Target, a quercetin dioxygenase-like cupin family protein from Bacteria (possibly one domain of it): MPDVATALANVPDHEIEQTSWGRLVWMVSGRLGNSTTMTVGRCYIEPGQHNPRHYHPNCDEVLHVLRGTIEHSFDDDSVRMSAGDTISIPQGVFHNARNVGPDTAVFVISFSSADRQVVGED
Starting binder, a nanobody of 118 residues, numbered sequentially along the chain: QVQLQESGGGLVQAGGSLRLSCAASGTTSDINMMGWYRQAPGKERELVAGITSRGNTFYADSVKSRFTISRDNAKNTVYLQMNSLKPEDTAVYYCAAVTRGLLGKQYWGQGTQVTVSS

Co-folded model of the target and the binder:
Amino acid sequence: MPDVATALANVPDHEIEQTSWGRLVWMVSGRLGNSTTMTVGRCYIEPGQHNPRHYHPNCDEVLHVLRGTIEHSFDDDSVRMSAGDTISIPQGVFHNARNVGPDTAVFVISFSSADRQVVGED
Amino acid sequence: QVQLQESGGGLVQAGGSLRLSCAASGTTSDINMMGWYRQAPGKERELVAGITSRGNTFYADSVKSRFTISRDNAKNTVYLQMNSLKPEDTAVYYCAAVTRGLLGKQYWGQGTQVTVSS
Repeated sequence: MPDVATALANVPDHEIEQTSWGRLVWMVSGRLGNSTTMTVGRCYIEPGQHNPRHYHPNCDEVLHVLRGTIEHSFDDDSVRMSAGDTISIPQGVFHNARNVGPDTAVFVISFSSADRQVVGED
Repeated sequence: QVQLQESGGGLVQAGGSLRLSCAASGTTSDINMMGWYRQAPGKERELVAGITSRGNTFYADSVKSRFTISRDNAKNTVYLQMNSLKPEDTAVYYCAAVTRGLLGKQYWGQGTQVTVSS
């Protein structure tokens, strides 16, 4: 059983993934050593930007918007989401988020695997 | 570049077993996941099983308990042991590999036919 110091997730600098559209901040994962079953992070998308369409072959995803407004694709469909909204994305579904608001969009992302895999649409 | 070579497909009676193999070559140090997808006539390609570079396995619900994926790291080869085969398992089985990175690039084998007769 981990103690509370091991259980507490500080985000070290090396777990920040900078991107052209914003950034990903990983708080919980197998790589971080603080879960064997889940991945949890925060995603930041700058105004007018979007992450690429992708799917997860090995896990479901839950996305909860903390701030801003996004257009979230879901296979061939899409939905507008704002702060407080949550979407459950099954394994294998192509998806992405486009920030359609004037400020950085921020959302929590969680995954039902500690070793989340990502496949781009290309 | 990653190249994938499948083998082990064929014709088998219901209740039987087959073992598929997929050998990877090329830039295999980039591989983060290997696995198997299948496509039956008139259906979408679907995930069957996968194994990550960290050793975590995952399976489609329809094959769980009957199929087992394993890996030989020294040979860059994954195996799919398919037991208790049913006619519904008839499909072309494709090996897939996904590389490391923000978005993994996916590579496919040429596919191997598995036919399960009644």

The site on the target is made mostly of loops, with a little strand at Glu17 and Leu24. It has a greasy side, where Pro52, Pro57, Val118 and Val119 lie, and a polar side with Asp115 and Gln117. Every pose and outcome described here is computed by a structure prediction model, not measured, and real binding may differ.

The starting nanobody, the first template, meets this site with all three CDRs. In CDR1, Asn32 hydrogen-bonds to target Gln117, and Met33 rests against Pro57 and Gln117. In CDR2, Thr52 hydrogen-bonds to Asp115, Arg54 hydrogen-bonds to the backbone of Gly30 and lies against Asp115, and Phe58 covers Pro57 and Asn58. In CDR3, Val98 touches Val119, Leu102 touches Thr19, and Leu103 sits among Pro52, His54 and Gly120. Gly104 pairs backbone to backbone with Val118 and Gly120, while Gln106 hydrogen-bonds to Tyr55 and contacts Val119. The framework residue Tyr37 also hydrogen-bonds to Tyr55.

Trial 1 combines arginine 54 to serine with leucine 103 to glycine. Binding is predicted to stay about level, and the template is kept. Arg54 gives up its hydrogen bond to the Gly30 backbone, but Ser54 forms one with Asp115, as does the binder's Asn56. Leu103 loses its greasy contacts, while Gly103 gains a backbone pairing with Gly120. Gln106 swaps its bond to Tyr55 for one to the Gly120 backbone, and Gly104 no longer pairs with Val118. The new polar contacts probably offset the lost ones.

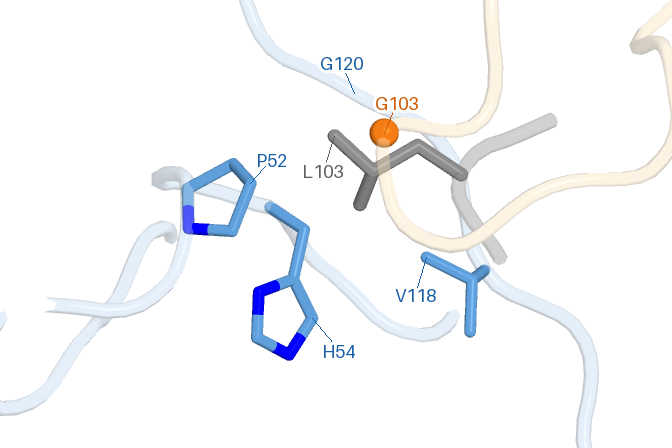
Close-up of leucine 103 to glycine, with the old side chain in gray, the new one in orange and target residues Pro52, His54, Val118 and Gly120 in blue. Here and below, any dashes link polar atoms that lie close in one sampled model; the text follows the consensus of the predictions, so the two can differ.

Trial 2 carries arginine 54 to serine again, now with valine 98 to threonine. This pair is predicted to diminish binding severely, so the template stands. The model gives no pose it trusts for the variant, and only the old contacts can be discussed: Arg54 with Gly30 and Asp115, and Val98 with Val119. Since Ser54 is tolerated in Trial 1, suspicion falls on Thr98, whose polar hydroxyl likely suits greasy Val119 less well than valine does. The different partners keep this from being proof.

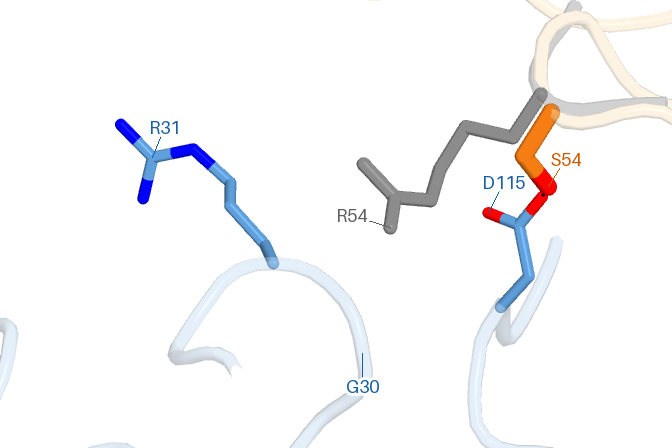
Close-up of arginine 54 to serine, with target residues Gly30, Arg31 and Asp115.

Trial 3 joins methionine 33 to serine and leucine 102 to glutamate. The two mutations are predicted to diminish binding, clearly though not drastically, and the template is unchanged. Met33 had covered Pro57 and Gln117, and Leu102 had touched Thr19. Both replacements trade a greasy side chain for a polar or charged one, which probably weakens the fit, but the new arrangement is too uncertain to read and the two effects cannot be separated.

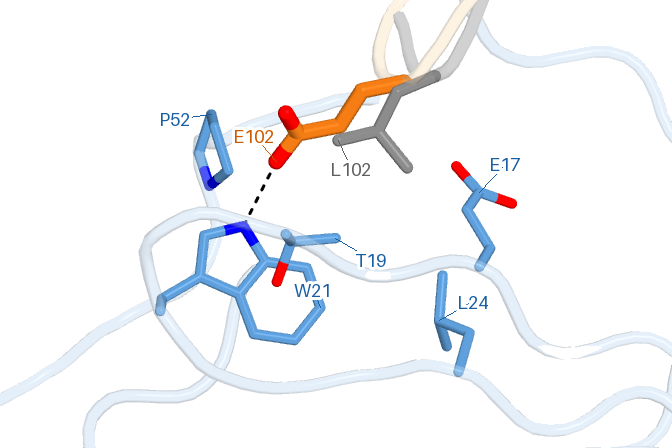
Close-up of leucine 102 to glutamate, with target residues Glu17, Thr19, Trp21, Leu24 and Pro52.

Trial 4 pairs phenylalanine 58 to tyrosine with glutamine 106 to proline. Predicted binding drops sharply, and the template remains as it was. Phe58 had lain against Pro57 and Asn58, and Gln106 had hydrogen-bonded to Tyr55 beside Val119. Proline has no side-chain group with which to replace that hydrogen bond, a likely part of the loss. What Tyr58 contributes is open, as the variant has no dependable pose.

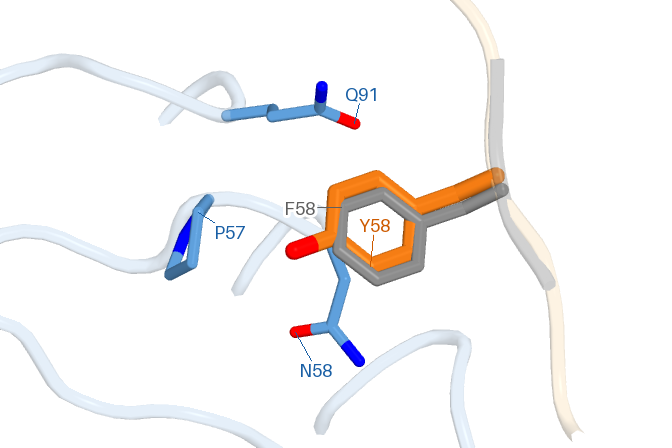
Close-up of phenylalanine 58 to tyrosine, with target residues Pro57, Asn58 and Gln91.

Trial 5 changes asparagine 32 to valine and valine 98 to serine. The model expects far weaker binding, and the template is retained. Asn32 had hydrogen-bonded to Gln117, which a valine side chain cannot do. Val98 had touched Val119, where serine is smaller and more polar. Either change could plausibly hurt, and nothing here isolates one from the other.

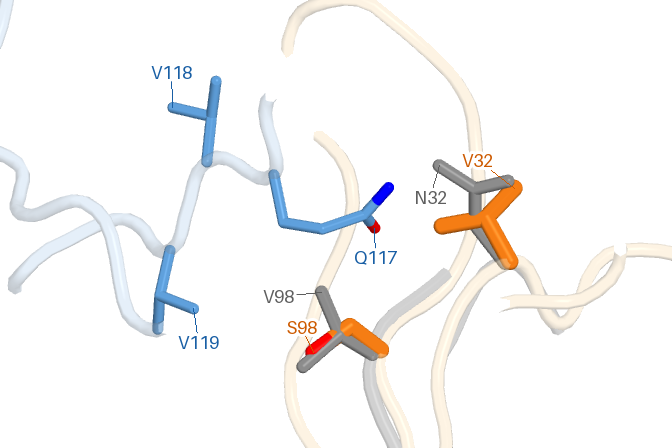
Close-up of valine 98 to serine and asparagine 32 to valine, laid onto the earlier design's pose, with target residues Gln117, Val118 and Val119.

Trial 6 brings together threonine 52 to alanine and arginine 54 to histidine. Together they are predicted to diminish binding heavily; the template does not move. Thr52 had both hydrogen-bonded to Asp115 and touched Gln117, and Arg54 had reached Gly30 and Asp115. Alanine lacks the hydroxyl needed for the Asp115 bond, which probably accounts for some of the damage. The share owed to His54 is unknown.

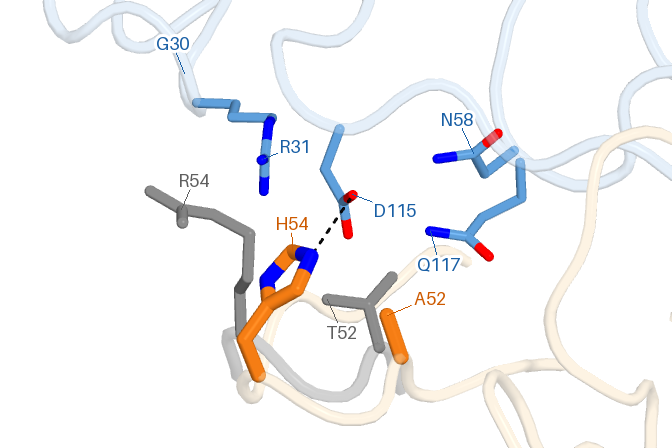
Close-up of threonine 52 to alanine and arginine 54 to histidine, with target residues Gly30, Arg31, Asn58, Asp115 and Gln117.

Trial 7 consists of phenylalanine 58 to asparagine and glutamine 106 to arginine. It is predicted to cut binding greatly, leaving the template in place. Phe58 had given Pro57 and Asn58 a broad aromatic surface, which the small, polar asparagine cannot supply. At 106, a long charged side chain replaces one that touched greasy Val119 and bonded to Tyr55. Both changes look unfavorable by inference, with no reliable pose to confirm it.

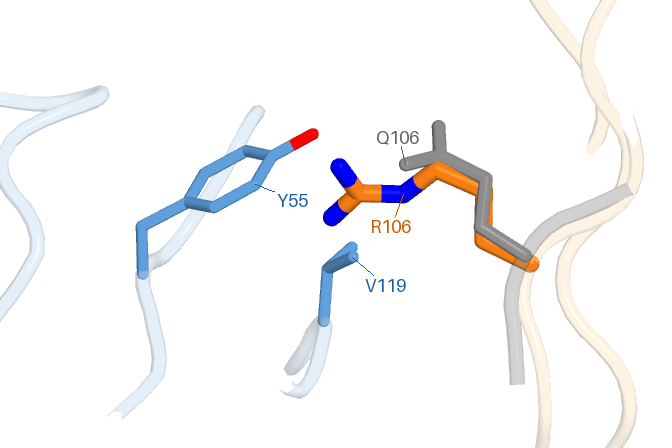
Close-up of glutamine 106 to arginine, laid onto the earlier design's pose, with target residues Tyr55 and Val119.

Trial 8 sets arginine 54 to lysine beside phenylalanine 58 to tyrosine. Binding is again predicted to be much weaker, and the template holds. Lysine keeps the positive charge that sat near Asp115, so charge alone does not explain the result. Tyr58 now appears in two steep losses with different partners, which hints that the added hydroxyl is unwelcome against Pro57 and Asn58, though neither trial tests it alone.

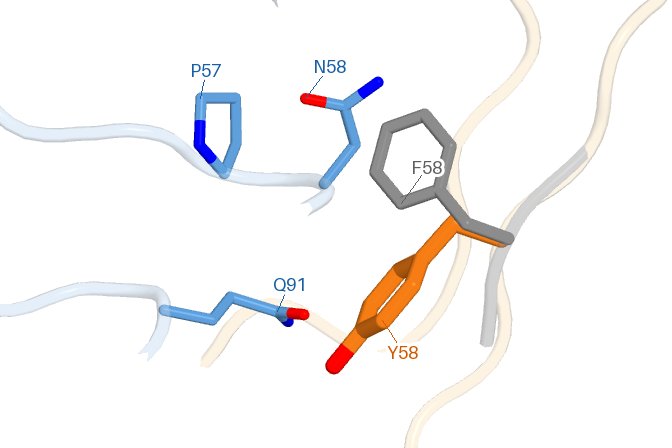
Close-up of phenylalanine 58 to tyrosine, laid onto the earlier design's pose, with target residues Pro57, Asn58 and Gln91.

Trial 9 has arginine 54 to proline and asparagine 56 to serine. Predicted binding is essentially unchanged, and the template is not replaced. Pro54 loses the hydrogen bond to the Gly30 backbone but still lies against Asp115. Residue 56 has only a slight contact with Asp115, before and after. The Gly30 bond therefore seems dispensable, at least in this pairing.

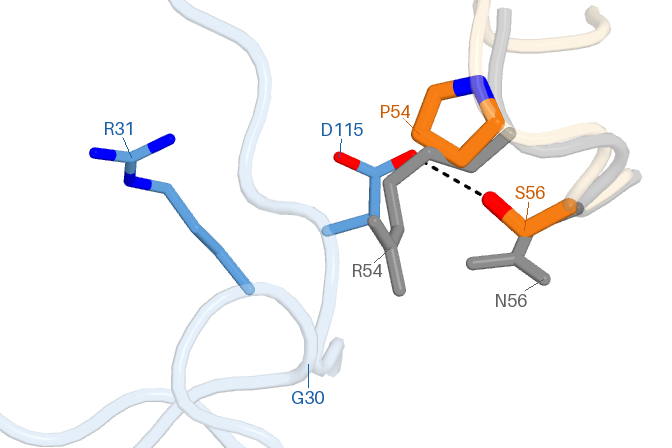
Close-up of arginine 54 to proline and asparagine 56 to serine, with target residues Gly30, Arg31 and Asp115.

Trial 10 couples threonine 52 to tyrosine with leucine 102 to lysine. The pair is predicted to diminish binding by a wide margin, and the template stays. Thr52 is a small residue bonded to Asp115 and touching Gln117; tyrosine is much larger and may not fit there. Lys102 puts a charge where Leu102 had met Thr19. The contacts cannot say which matters more.

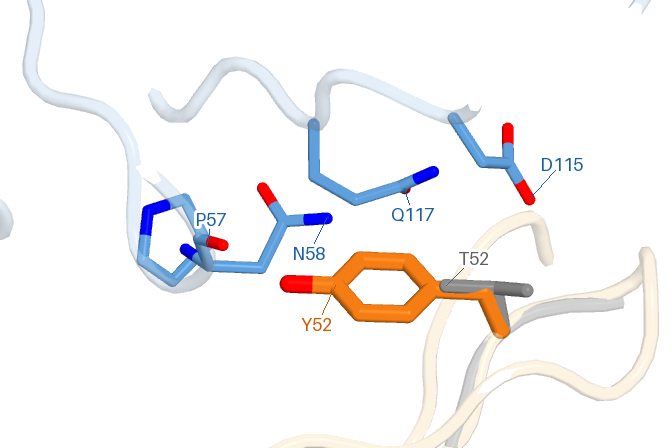
Close-up of threonine 52 to tyrosine, laid onto the earlier design's pose, with target residues Pro57, Asn58, Asp115 and Gln117.

Trial 11 matches arginine 54 to glycine with leucine 102 to methionine. A large fall in binding is predicted, so the template is carried on. Gly54 has no side chain with which to reach Gly30 or Asp115, yet other shortened residues at 54 are tolerated in some pairings. Met102 stays greasy, so loss of hydrophobic character is not the explanation there. The contacts leave this result largely unexplained.

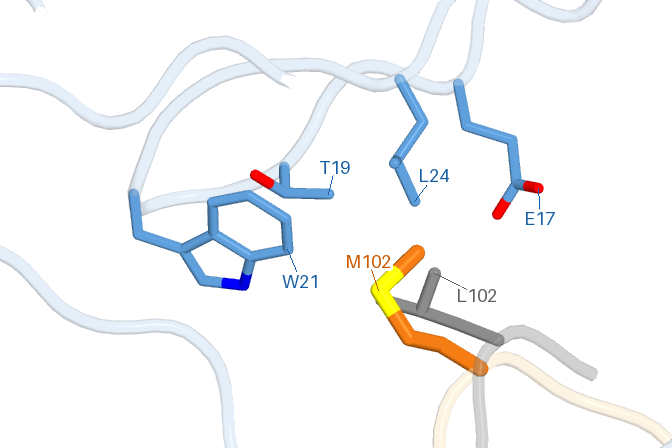
Close-up of leucine 102 to methionine, with target residues Glu17, Thr19, Trp21 and Leu24.

Trial 12 repeats leucine 102 to methionine, this time with glycine 104 to glutamate. It too is predicted to bind far more weakly, and the template survives. Gly104 had paired through its backbone with Val118 and Gly120, and a bulky charged side chain at that spot probably disturbs the pairing. Met102 has now fallen with two different partners, which makes it suspect without convicting it.

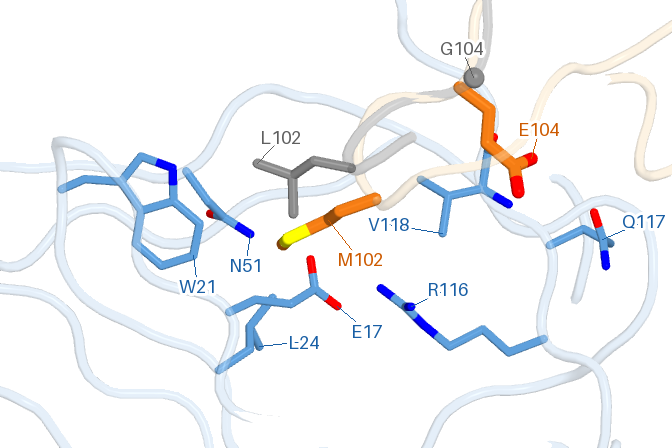
Close-up of leucine 102 to methionine and glycine 104 to glutamate, with target residues Glu17, Trp21, Leu24, Asn51, Arg116, Gln117 and Val118.

Trial 13 contains valine 98 to isoleucine and leucine 103 to valine. The pair is predicted to boost binding, and the variant becomes the new template. Ile98 keeps the contact with Val119, using a slightly larger greasy side chain. Val103 stays against Pro52 and Gly120 and trades His54 for Val118. Elsewhere, Arg54 now touches Gly30 and Leu102 touches Trp21, while Met33 leaves Pro57. Better greasy matching in CDR3 is a reasonable inference, but the gain belongs to the pair.

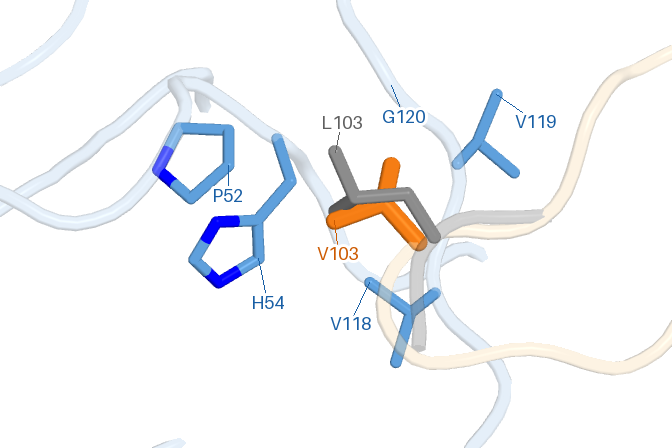
Close-up of leucine 103 to valine, with target residues Pro52, His54, Val118, Val119 and Gly120.

Trial 14, built on that new template, changes threonine 52 to lysine and valine 103 to serine. Binding is predicted to collapse relative to it, and the template is kept. A positive lysine might be expected to like Asp115, but it is far longer than the threonine that bonded there, and size may be the problem. Ser103 also replaces a greasy contact with Pro52 and Val118 by a small polar group. No trustworthy pose shows how the two share the loss.

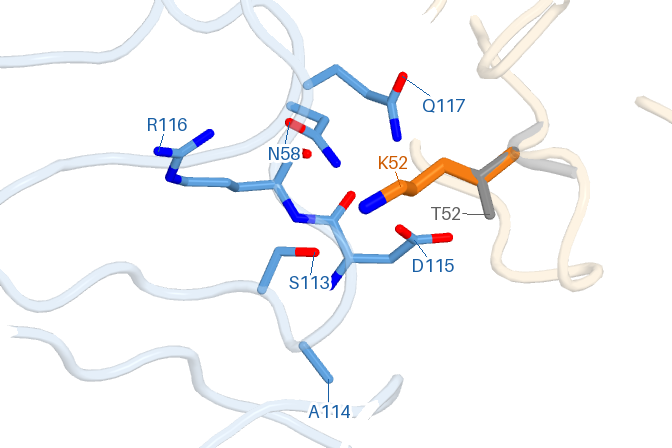
Close-up of threonine 52 to lysine, laid onto the earlier design's pose, with target residues Asn58, Ser113, Ala114, Asp115, Arg116 and Gln117.

Trial 15 pairs valine 103 to isoleucine with glutamine 106 to methionine. It is predicted to boost binding further, and it takes over as the template, with Ile98 still in place. Ile103 lies against Pro52 and His54. Met106 keeps the contact with Val119 but gives up the hydrogen bond to Tyr55; Tyr37 loses its own bond to Tyr55, and Gly104 its pairing with Gly120. In return, Asn32 touches Gln117, Met33 touches Asn58, and the framework residue Leu47 reaches Pro57. Added greasy contact probably outweighs the lost hydrogen bonds.

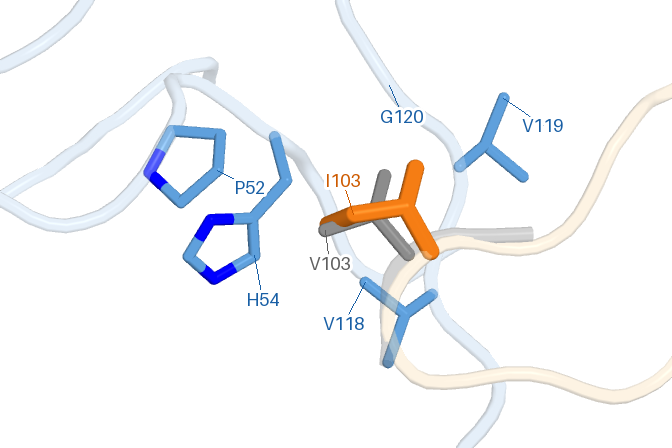
Close-up of valine 103 to isoleucine, with target residues Pro52, His54, Val118, Val119 and Gly120.

Trial 16 introduces arginine 54 to glutamate and leucine 102 to phenylalanine. Against the newest template, binding is predicted to be greatly diminished, and that template stays. Glu54 brings a negative charge close to Asp115, where repulsion is likely. Phe102 is greasy but bulkier than the leucine that touched Thr19, and may not fit. Each is a plausible cause, and neither is isolated.

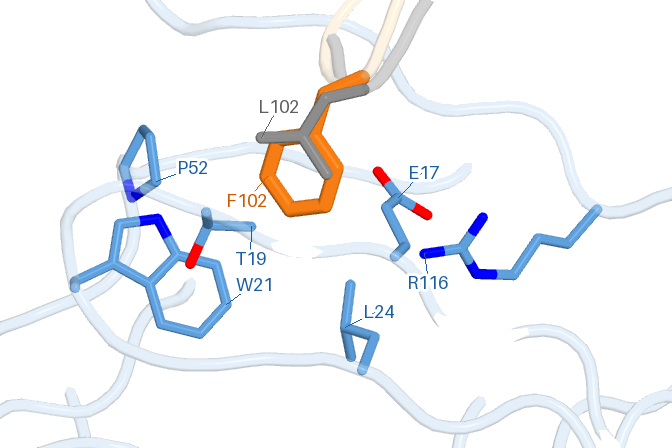
Close-up of leucine 102 to phenylalanine, with target residues Glu17, Thr19, Trp21, Leu24, Pro52 and Arg116.

Trial 17 makes threonine 52 into proline and phenylalanine 58 into serine. The predicted loss is again large, and the template is unchanged. Here the new contacts can be read. Pro52 still lies against Asp115 but no longer hydrogen-bonds to it, and Ser58 has no steady contact where Phe58 had covered Asn58 and Gln91. Asn32, Leu47 and Arg54 also lose contacts with Gln117, Pro57 and the Gly30 backbone. New ones, from Tyr37 to the Pro57 backbone, Ile98 to Gln117 and Gly104 to Gly120, evidently do not compensate in the model.

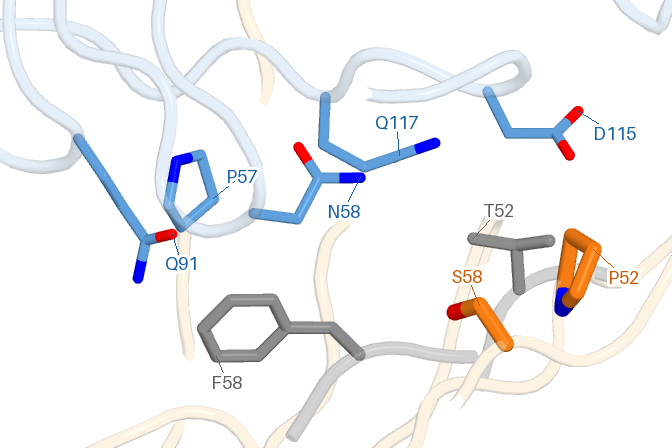
Close-up of threonine 52 to proline and phenylalanine 58 to serine, with target residues Pro57, Asn58, Gln91, Asp115 and Gln117.

The best design is therefore the template from Trial 15, with Ile98, Ile103 and Met106: QVQLQESGGGLVQAGGSLRLSCAASGTTSDINMMGWYRQAPGKERELVAGITSRGNTFYADSVKSRFTISRDNAKNTVYLQMNSLKPEDTAVYYCAAITRGLIGKMYWGQGTQVTVSS

It is predicted to bind far better than the starting nanobody, though the model is only moderately confident in its interface.

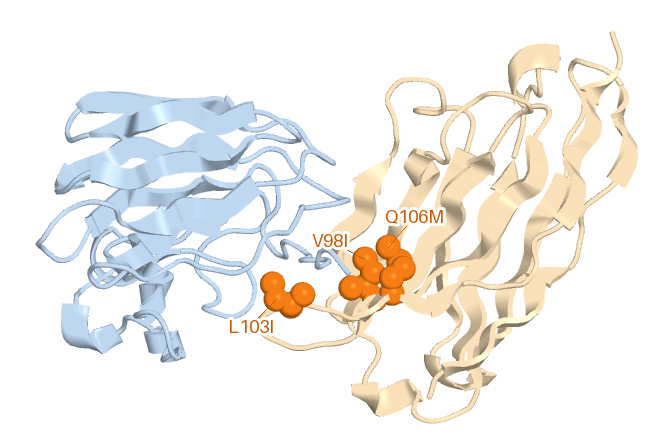
The whole predicted complex, with the target in pale blue, the nanobody in pale orange and the side chains that differ from the start as orange spheres.

For the next binder against this site, the predictions favor a greasy CDR3 set against the target's prolines and valines. Position 98 wants a branched aliphatic residue against Val119: isoleucine is in the best design, while threonine and serine both appear in steep losses. Position 103 favors isoleucine or valine near Pro52; glycine is tolerated in one pairing, and serine falls in another. Position 106 does best as methionine beside Val119, with proline and arginine both in losing pairs. Position 102 is the strictest of the loop: glutamate, lysine, methionine and phenylalanine all accompany losses, so leucine is best left alone.

In CDR2, position 52 favors a threonine that can hydrogen-bond to Asp115, since alanine, tyrosine, lysine and proline all come with large drops. Position 58 favors phenylalanine, a flat and purely greasy ring over Asn58 and its neighbors; tyrosine, asparagine and serine all fare badly. Position 54 is more forgiving, as serine and proline each hold level in one pairing, but glutamate beside Asp115 looks risky. Asn32, Met33 and Gly104 are each changed only once, always in a losing pair, so keeping them is the cautious choice.

Things to avoid, then, are polar or charged groups facing the greasy patch, bulk at position 52, and any change at 58 or 102 without good reason. Because every trial changes two residues at once, these lessons are strongest where a position fails with several partners, and single mutations at 52, 58 and 102 would be the most useful check.